Mutating a nanobody against ribosomal protein L19

Target, ribosomal protein L19 from Chlorophyta: MSLALLVKDIEDRQLKEGLPEVKVGDTVKLNVFFPGAKDKTSKSKKRTQAYTGTIVAKRGAGVNTTITVRRVSRGVGVERIFPLHSPELESITLV

Starting nanobody, numbered sequentially rather than by an antibody scheme: DVQLVESGGGLVQAGGSLRVSCAASGRTSSINIMGWFRQAPGKEREFVAAILWRSGNTYYADSVKGRFTISRDSAKNTVYLQMNSLKPEDTAVYYCAAIRLTFFLGRRGVDAKVYWGQGTQVTVSS

Backbone model:
């Protein structure tokens, strides 16, 4: 088994389960598409913005799973809810 | 930003046992997989064993199944490889690997960034 085969097994599990392995208490970096960046002329740039914070809630099941990610910006706490399978969520990485 | 330190290598007779360890430090919360690869002289680095950090699920190369056991201590960020029934063909430098995954949800796919240790020599004599 090579490294490539191990990574492929992880990809296959993502397809079966429809989710990355994240849970409450994890700090994650989410890359989220800008609303205007999804124009059909995608020759150049689909822009994303990073949103890094701590998962404070995980709700739902399967394709309806959401995570609530809290961060502090300039002394103000903010929370955003992200559907894990939303097409507007480009990628997720544990931090 | 992840540092890996292997230990426990050495010389052992065929049929013997050896346990190698790998301690991770730095940004260890971002690591999805830890595992072991090995490289014998003149050969490419090959997969030995891996453990998914969250689930504890294990994977083994066919050549080591039933003889090697990977395990972890989550509190110490340490992975172990217990090597039993060692054979001369197990002689190699054993490298610890830590793997961070980025999941691309829209286009589907996974990118892996691999951090390597310096390796520890295991020599199995006849």
């Amino acid at each position: 088994m090579s490294l490539a085969l191990l990574v492929k097994d992880i990809e296959d599990r993502q397809l079966k389960e429809g989710l990355p392995e994240v849970k409450v208490g994890d700090t994650v970096k989410l890359n989220v598409f800008f609303p205007g960046a999804k124009d059909k002329t995608s020759k150049s740039k689909k822009r994303t913005q990073a949103y890094t914070g701590t998962i404070v809630a995980k709700r739902g099941a399967g394709v309806n799973t959401t995570i609530t990610v809290r961060r502090v910006s300039r002394g103000v706490g903010v929370e955003r809810i992200f559907p894990l399978h939303s097409p507007e969520l480009e990628s997720i990485t544990l931090v | 930003d992840v540092q890996l330190v292997e230990s426990g290598g050495g010389l052992v007779q065929a049929g013997g046992s050896l346990r190698v360890s790998c301690a991770a430090s730095g940004r260890t919360s971002s690591i999805n997989i830890m595992g072991w690869f090995r490289q014998a002289p003149g050969k490419e680095r090959e997969f030995v064993a891996a453990i998914l950090w969250r689930s504890g699920n294990t994977y083994y190369a066919d050549s080591v199944k039933g003889r090697f056991t990977i395990s972890r201590d989550s509190a110490k960020n340490t992975v172990y490889l217990q090597m039993n029934s060692l054979k001369p063909e197990d002689t190699a430098v054993y490298y610890c690997a830590a793997i961070r995954l980025t999941f691309f949800l829209g286009r589907r796919g996974v990118d892996a960034k691999v951090y390597w240790g310096q390796g520890t020599q295991v020599t199995v004599s006849s």

All the structures and binding outcomes we discuss are computed predictions, not laboratory measurements.

Step 1. We begin in the nanobody's CDR3 with p.Val114Asp, and predicted affinity decreases. The mutation trades a small hydrophobic side chain for a negative charge, which is costly to bury. But the model cannot place either version on the target with confidence, so we have no contacts to explain the result. The starting design remains the parent sequence.

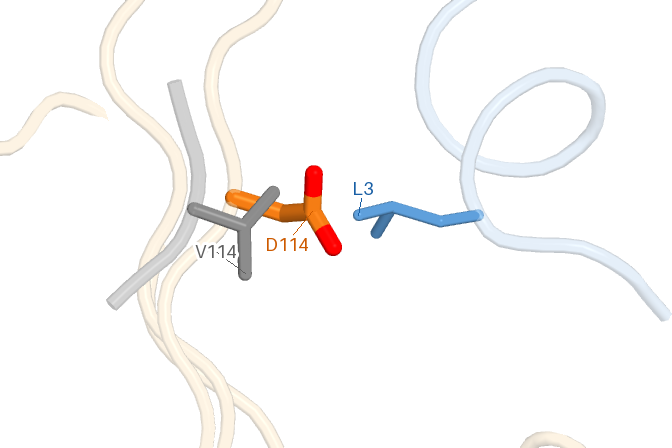
Close-up of p.Val114Asp with target Leu3, showing the old side chain in gray, the new one in orange and target residues in blue. Dashes in these pictures mark polar contacts in a single prediction; the description keeps to bonds found in a majority of the models.

Step 2. Pairing p.Tyr59Ser in CDR2 with p.Leu105Gly in CDR3 is predicted to be deleterious. Both mutations remove bulk, and glycine also frees the backbone. With the binding mode still uncertain, and two changes made at once, we cannot say which matters. We keep neither.

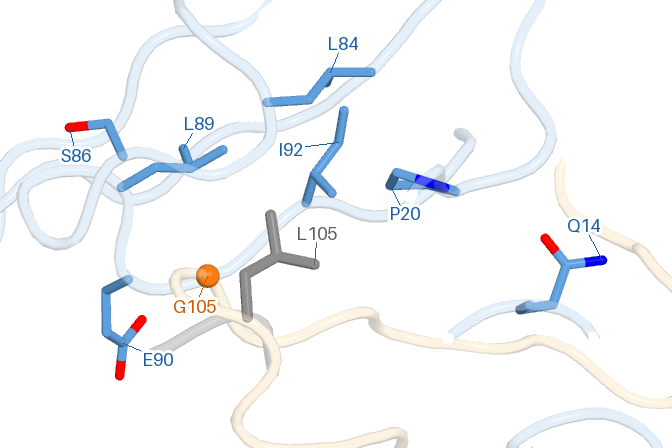
The p.Leu105Gly site, with target residues including Leu84, Ser86, Leu89 and Ile92.

Step 3. In CDR3, p.Phe104His is predicted to be neutral. Histidine is smaller and more polar than phenylalanine, but it is still a flat aromatic ring, which may be why little changes. No reliable docking emerges, and the parent sequence stays.

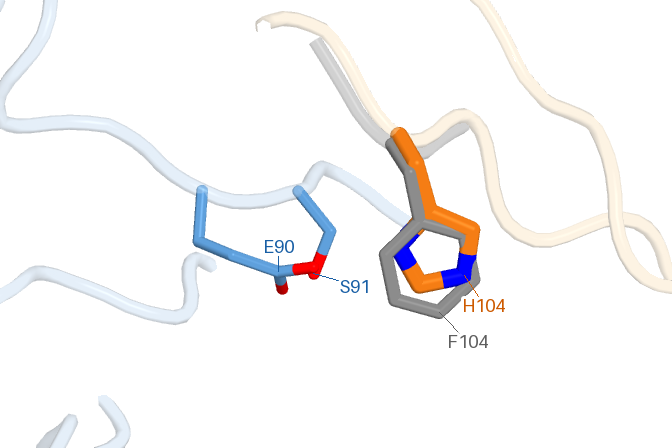
The mutation p.Phe104His beside target Glu90 and Ser91.

Step 4. With p.Leu52Pro in CDR2, predicted affinity is about unchanged. Proline restricts the backbone and removes an amide hydrogen, so it is hardly a conservative replacement. Still, a tie between two designs that the model cannot position tells us little, and Leu52 stays.

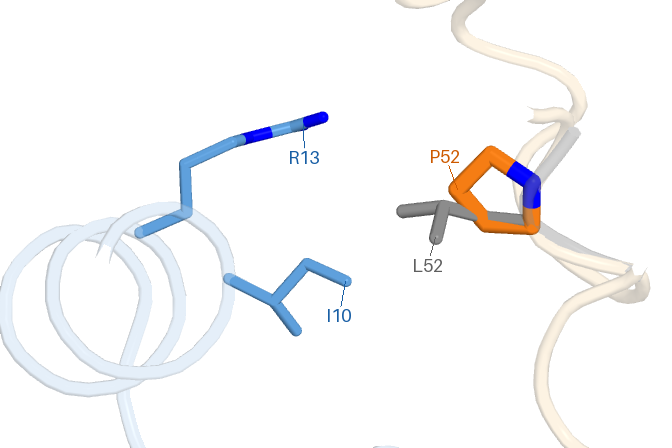
A view of p.Leu52Pro with target Ile10 and Arg13.

Step 5. Back in CDR3, we make p.Phe104Thr, and the modelled interaction gets weaker. Threonine is short, branched and polar. We have no trustworthy contacts to compare, but the contrast with histidine suggests that the ring contributes something. We keep the phenylalanine.

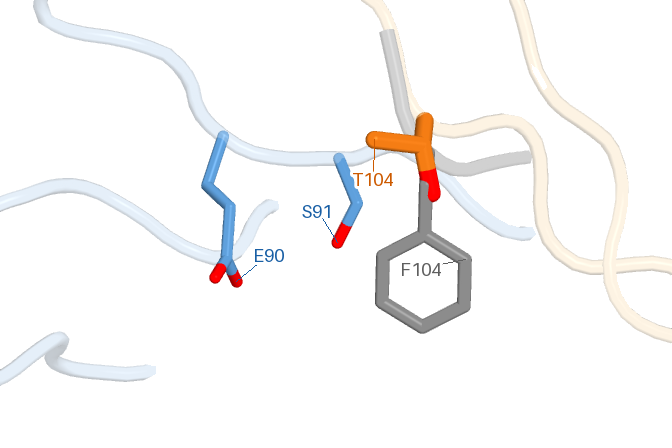
Target Glu90 and Ser91 alongside p.Phe104Thr.

Step 6. Together, p.Ser29Pro in CDR1 and p.Phe103Tyr in CDR3 are predicted to be tolerated, with no real gain. One stiffens a loop, while the other adds a hydroxyl to an existing ring. Their effects could be small or could cancel, and the placement on the target remains unresolved. Neither is carried forward.

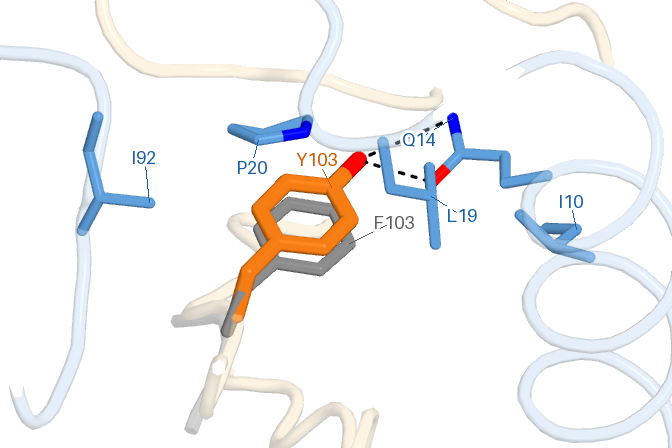
The p.Phe103Tyr site, with target Ile10, Gln14, Leu19, Pro20 and Ile92.

Step 7. At the same CDR3 position, p.Phe103Met is predicted to diminish binding. Methionine keeps the hydrophobic character but replaces a rigid ring with a flexible chain. Perhaps shape matters here, although we lack a dependable complex in which to check. The parent sequence is unchanged.

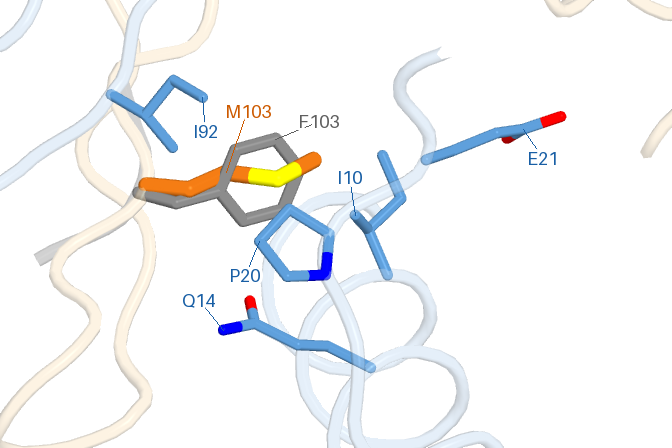
Close-up of p.Phe103Met with target Ile10, Gln14, Pro20, Glu21 and Ile92.

Step 8. Next door, p.Phe104Asn lowers predicted affinity. Asparagine offers some of the hydrogen bonding of histidine without the ring, and it fares worse, as threonine does. That again points to the ring, with the caveat that the interface is undefined. Phe104 remains.

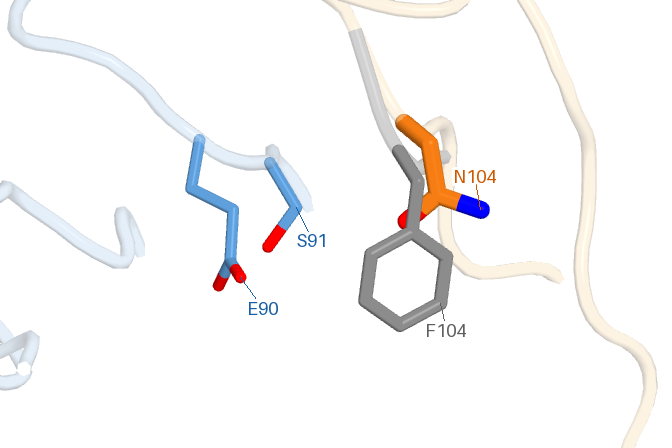
A view of p.Phe104Asn with target Glu90 and Ser91.

Step 9. We combine p.Ser29Gly in CDR1 with p.Leu101Ser in CDR3, and the pair is predicted to be damaging. Added flexibility and lost hydrophobic surface are both plausible causes. The model settles on no clear arrangement that would separate them, and we discard both mutations.

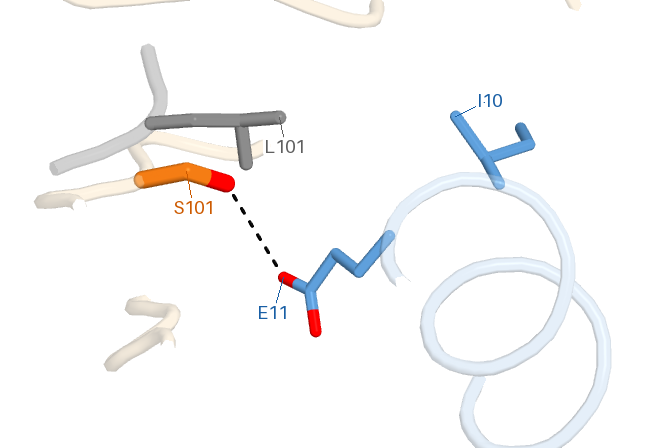
The mutation p.Leu101Ser beside target Ile10 and Glu11.

Step 10. For p.Phe103Ala in CDR3, predicted affinity decreases. Cutting the side chain back to a methyl group removes the whole ring. The result agrees with the methionine substitution, though once more there are no reliable contacts behind it. Phe103 stays.

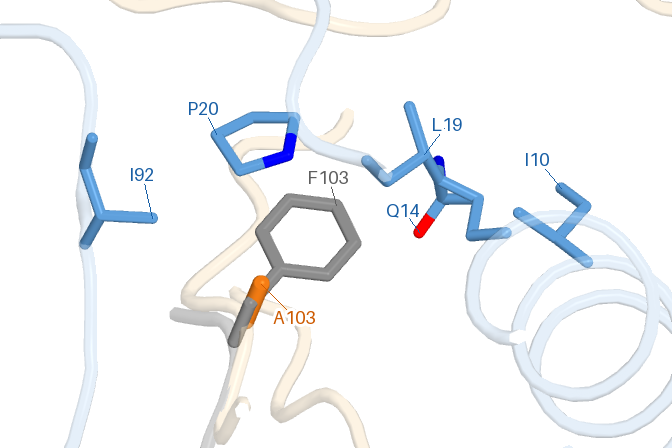
Target Ile10, Gln14, Leu19, Pro20 and Ile92 around p.Phe103Ala.

Step 11. Further along CDR3, p.Val110Arg is predicted to be deleterious. A compact hydrophobic residue becomes long and positively charged. Either size or charge could be responsible, since neither design docks convincingly. Our parent sequence is still the starting one.

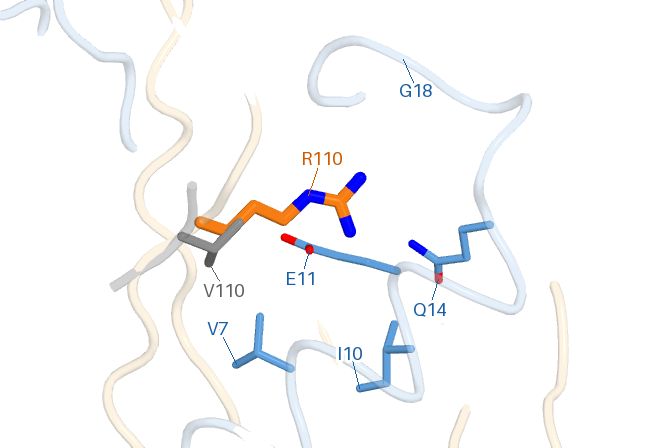
The p.Val110Arg site, with target Val7, Ile10, Glu11, Gln14 and Gly18.

Step 12. Also in CDR3, p.Leu105Pro is predicted to boost binding by a large margin. With leucine the model has no firm placement for the nanobody; with proline it does, and Pro105 rests against the target's loop residues His85 and Leu89. Proline offers a compact nonpolar surface and limits backbone motion, so a reasonable inference is that it holds CDR3 in a shape that fits. The glycine in step 2 would do the opposite, although that mutation does not come alone. This design becomes the parent sequence.

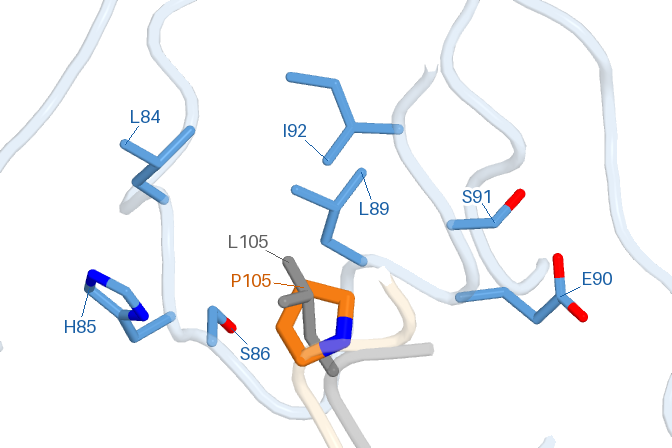
Close-up of p.Leu105Pro with target residues including Leu84, His85, Ser86 and Leu89.

Step 13. One residue along, we make p.Gly106Leu, and the modelled interaction gets weaker. Gly106 only grazes the target's Ser86, Pro87 and Leu89. Leucine makes fuller contact with Pro87, and the nanobody's Arg108 gains contact with target Leu15. Over in CDR2, however, Arg54 and Ser55 lose their backbone hydrogen bonds to target Glu21, and Arg54 no longer lies against that residue. The added bulk may shift the nanobody, buying a local contact at the expense of a distant anchor. We retain the glycine.

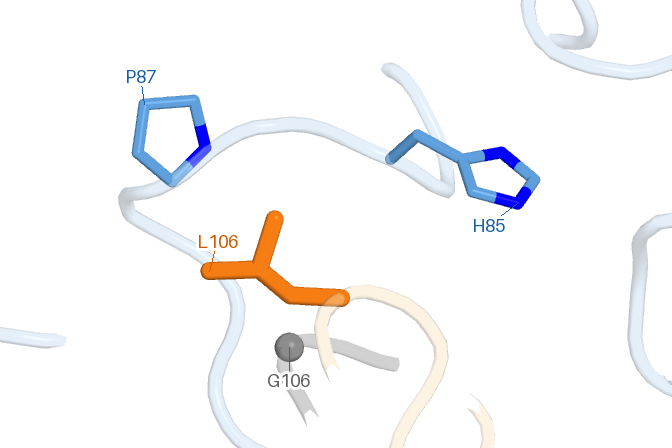
A view of p.Gly106Leu with target His85 and Pro87.

Step 14. The combination of p.Asn57Ser in CDR2 and p.Arg108Gly in CDR3 is predicted to diminish binding. Asn57 hydrogen bonds to target Glu17, whereas the shorter serine merely brushes Arg13. The backbone of Arg108 hydrogen bonds to target Gln14, whereas glycine has only a glancing contact with Glu11. Elsewhere, the nanobody's Tyr59 picks up target Leu6, and its Gly109 backbone bonds to target Glu11, but these gains apparently do not compensate. We cannot divide the loss between the mutations, and both are dropped.

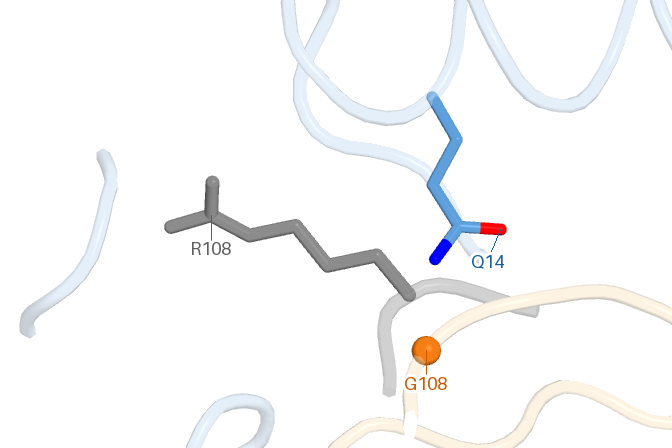
The mutation p.Arg108Gly beside target Gln14.

Step 15. Returning to CDR3 position 103, we try p.Phe103Leu, and predicted affinity decreases sharply. In the parent sequence, Phe103 lies against target Leu19 and Pro20, while its backbone hydrogen bonds to the backbone of Ile92 in a target strand. With leucine, the model loses confidence in the whole complex. Leucine can make the same backbone bond in principle, so the ring probably provides the fit that holds it in place. That reading agrees with the losses for methionine and alanine, and with the neutral pair containing tyrosine. We keep Phe103.

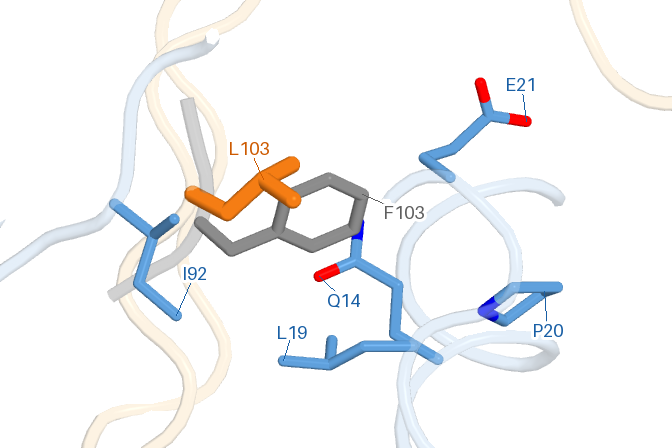
Target Gln14, Leu19, Pro20, Glu21 and Ile92 around p.Phe103Leu.

Step 16. Two CDR3 mutations, p.Arg108Asn and p.Val114Ile, are together predicted to be damaging. Asn108 is left skimming target Gln14, without the backbone hydrogen bond that arginine makes. Ile114 contacts target Leu3 just as valine does. Further away, framework Phe47 loses its backbone pairing with target Met1, and the nanobody's Arg54 loses its backbone bond to target Glu21. Both replacements of Arg108 therefore coincide with losing the Gln14 bond, but neither is tested alone. The parent sequence stands.

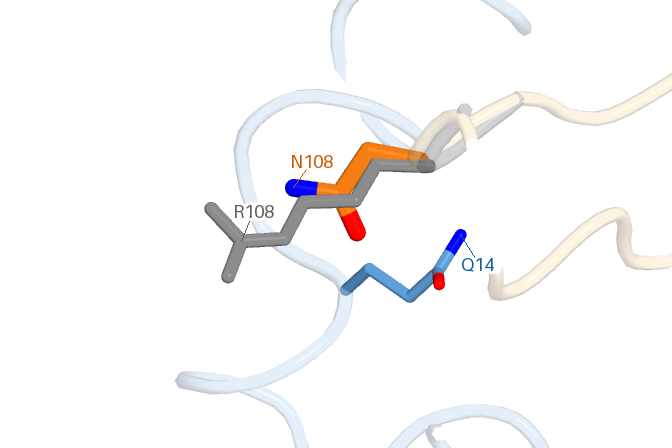
Close-up of p.Arg108Asn with target Gln14.

Step 17. With p.Phe104Leu in CDR3, the modelled interaction gets much weaker. Phe104 lies across Glu90 and Ser91 of the target strand, and with leucine there is no longer a credible docking. Hydrophobicity alone seems insufficient. Threonine, asparagine and leucine all fall short while histidine holds level, so we infer that a flat ring suits this surface. Phe104 is retained.

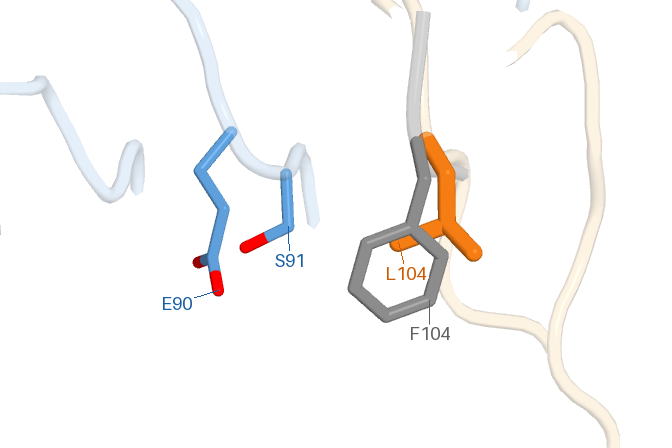
The p.Phe104Leu site, with target Glu90 and Ser91.

Step 18. In CDR2, p.Arg54Lys is predicted to be beneficial. Arginine makes a backbone hydrogen bond to target Glu21, leans on Glu21 and Lys23, and forms a salt bridge with Asp26. It also brings its positive charge close to that of target Lys23. Lysine preserves the favorable contacts without that close approach of charges. Its smaller charged group probably reaches Asp26 with less repulsion. We carry Lys54 forward with Pro105 in the new parent sequence.

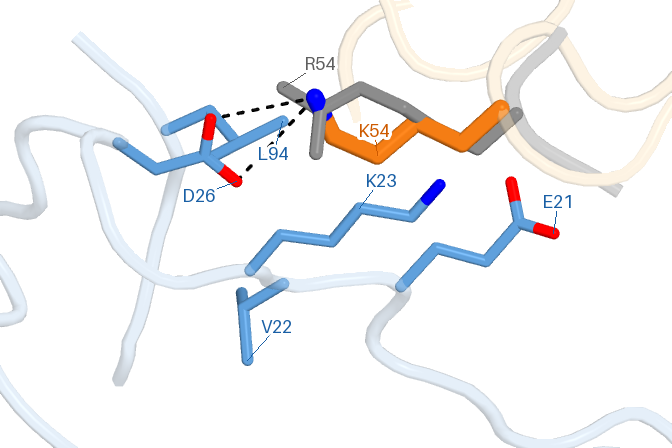
A view of p.Arg54Lys with target Glu21, Val22, Lys23, Asp26 and Leu94.

Step 19. We pair p.Tyr59Phe in CDR2 with p.Arg100Asn in CDR3, and predicted affinity increases. Tyr59 sits against Arg13 on a target helix; without the hydroxyl, the ring contacts Glu17 as well. Arg100 makes only marginal contact with target Thr93, Leu94 and Val95, whereas the shorter asparagine hydrogen bonds to the Leu94 backbone. An amide is a natural partner for an exposed strand edge. Either change could account for the gain, and both enter the parent sequence.

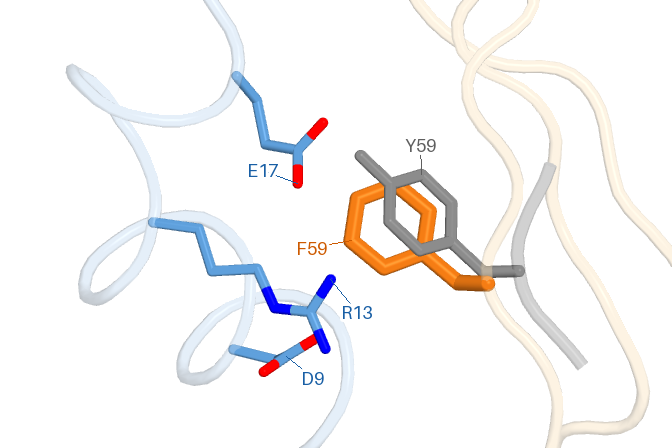
The mutation p.Tyr59Phe with target Asp9, Arg13 and Glu17.

That gives us the best design of the series, carrying p.Arg54Lys, p.Tyr59Phe, p.Arg100Asn and p.Leu105Pro. Its predicted binding is far better than that of the starting nanobody, and its interface is modelled with confidence.

Final nanobody: DVQLVESGGGLVQAGGSLRVSCAASGRTSSINIMGWFRQAPGKEREFVAAILWKSGNTFYADSVKGRFTISRDSAKNTVYLQMNSLKPEDTAVYYCAAINLTFFPGRRGVDAKVYWGQGTQVTVSS

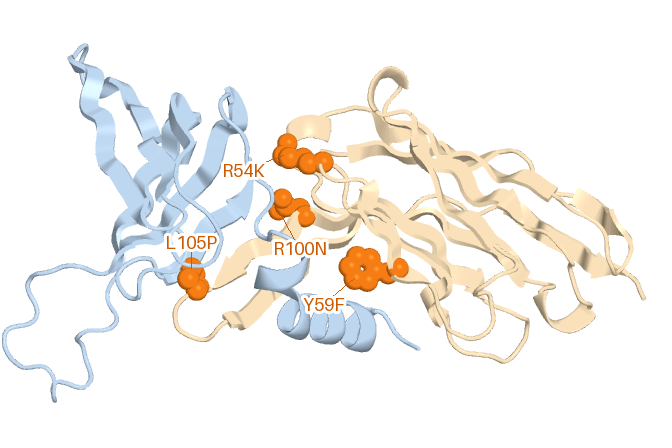
The whole final complex, with the target in pale blue, the nanobody in pale orange and the side chains that differ from the start as orange spheres.

So what does this target want from a binder? Above all, the predictions favor a CDR3 shaped to follow the target's C-terminal strand and the loop before it. That means proline at nanobody position 105, against target Leu84, His85 and Leu89, and aromatic rings at 103 and 104. Phe103 covers target Gln14, Leu19 and Pro20 and pairs its backbone with Ile92, while Phe104 covers Glu90 and Ser91. Small polar side chains continue along the strand, with Asn100 bonding to target Leu94 and Thr102 to target Thr93.

In CDR2, the predictions favor lysine at 54, reaching target Asp26, with the backbones of Lys54 and Ser55 bonded to target Glu21. Asn57 bonds to target Glu17, and Phe59 rests on Arg13 and Glu17. Along the target's N-terminal helical region the modelled contacts are largely hydrophobic: nanobody Phe37 and Val114 meet Leu3, Phe47 meets Met1 and Leu6, Ile33 and Leu101 meet Ile10, and Val110 meets Val7. Many of these positions are never varied alone, so their individual worth is less certain.

The predictions argue against removing the ring at 103 or 104, adding bulk at 106, or crowding target Lys23 with positive charge. More tentatively, they discourage replacing Arg108 or putting aspartate at 114 or arginine at 110. They also favor judging each mutation across the whole interface, because a contact gained in one loop can come with hydrogen bonds lost in another.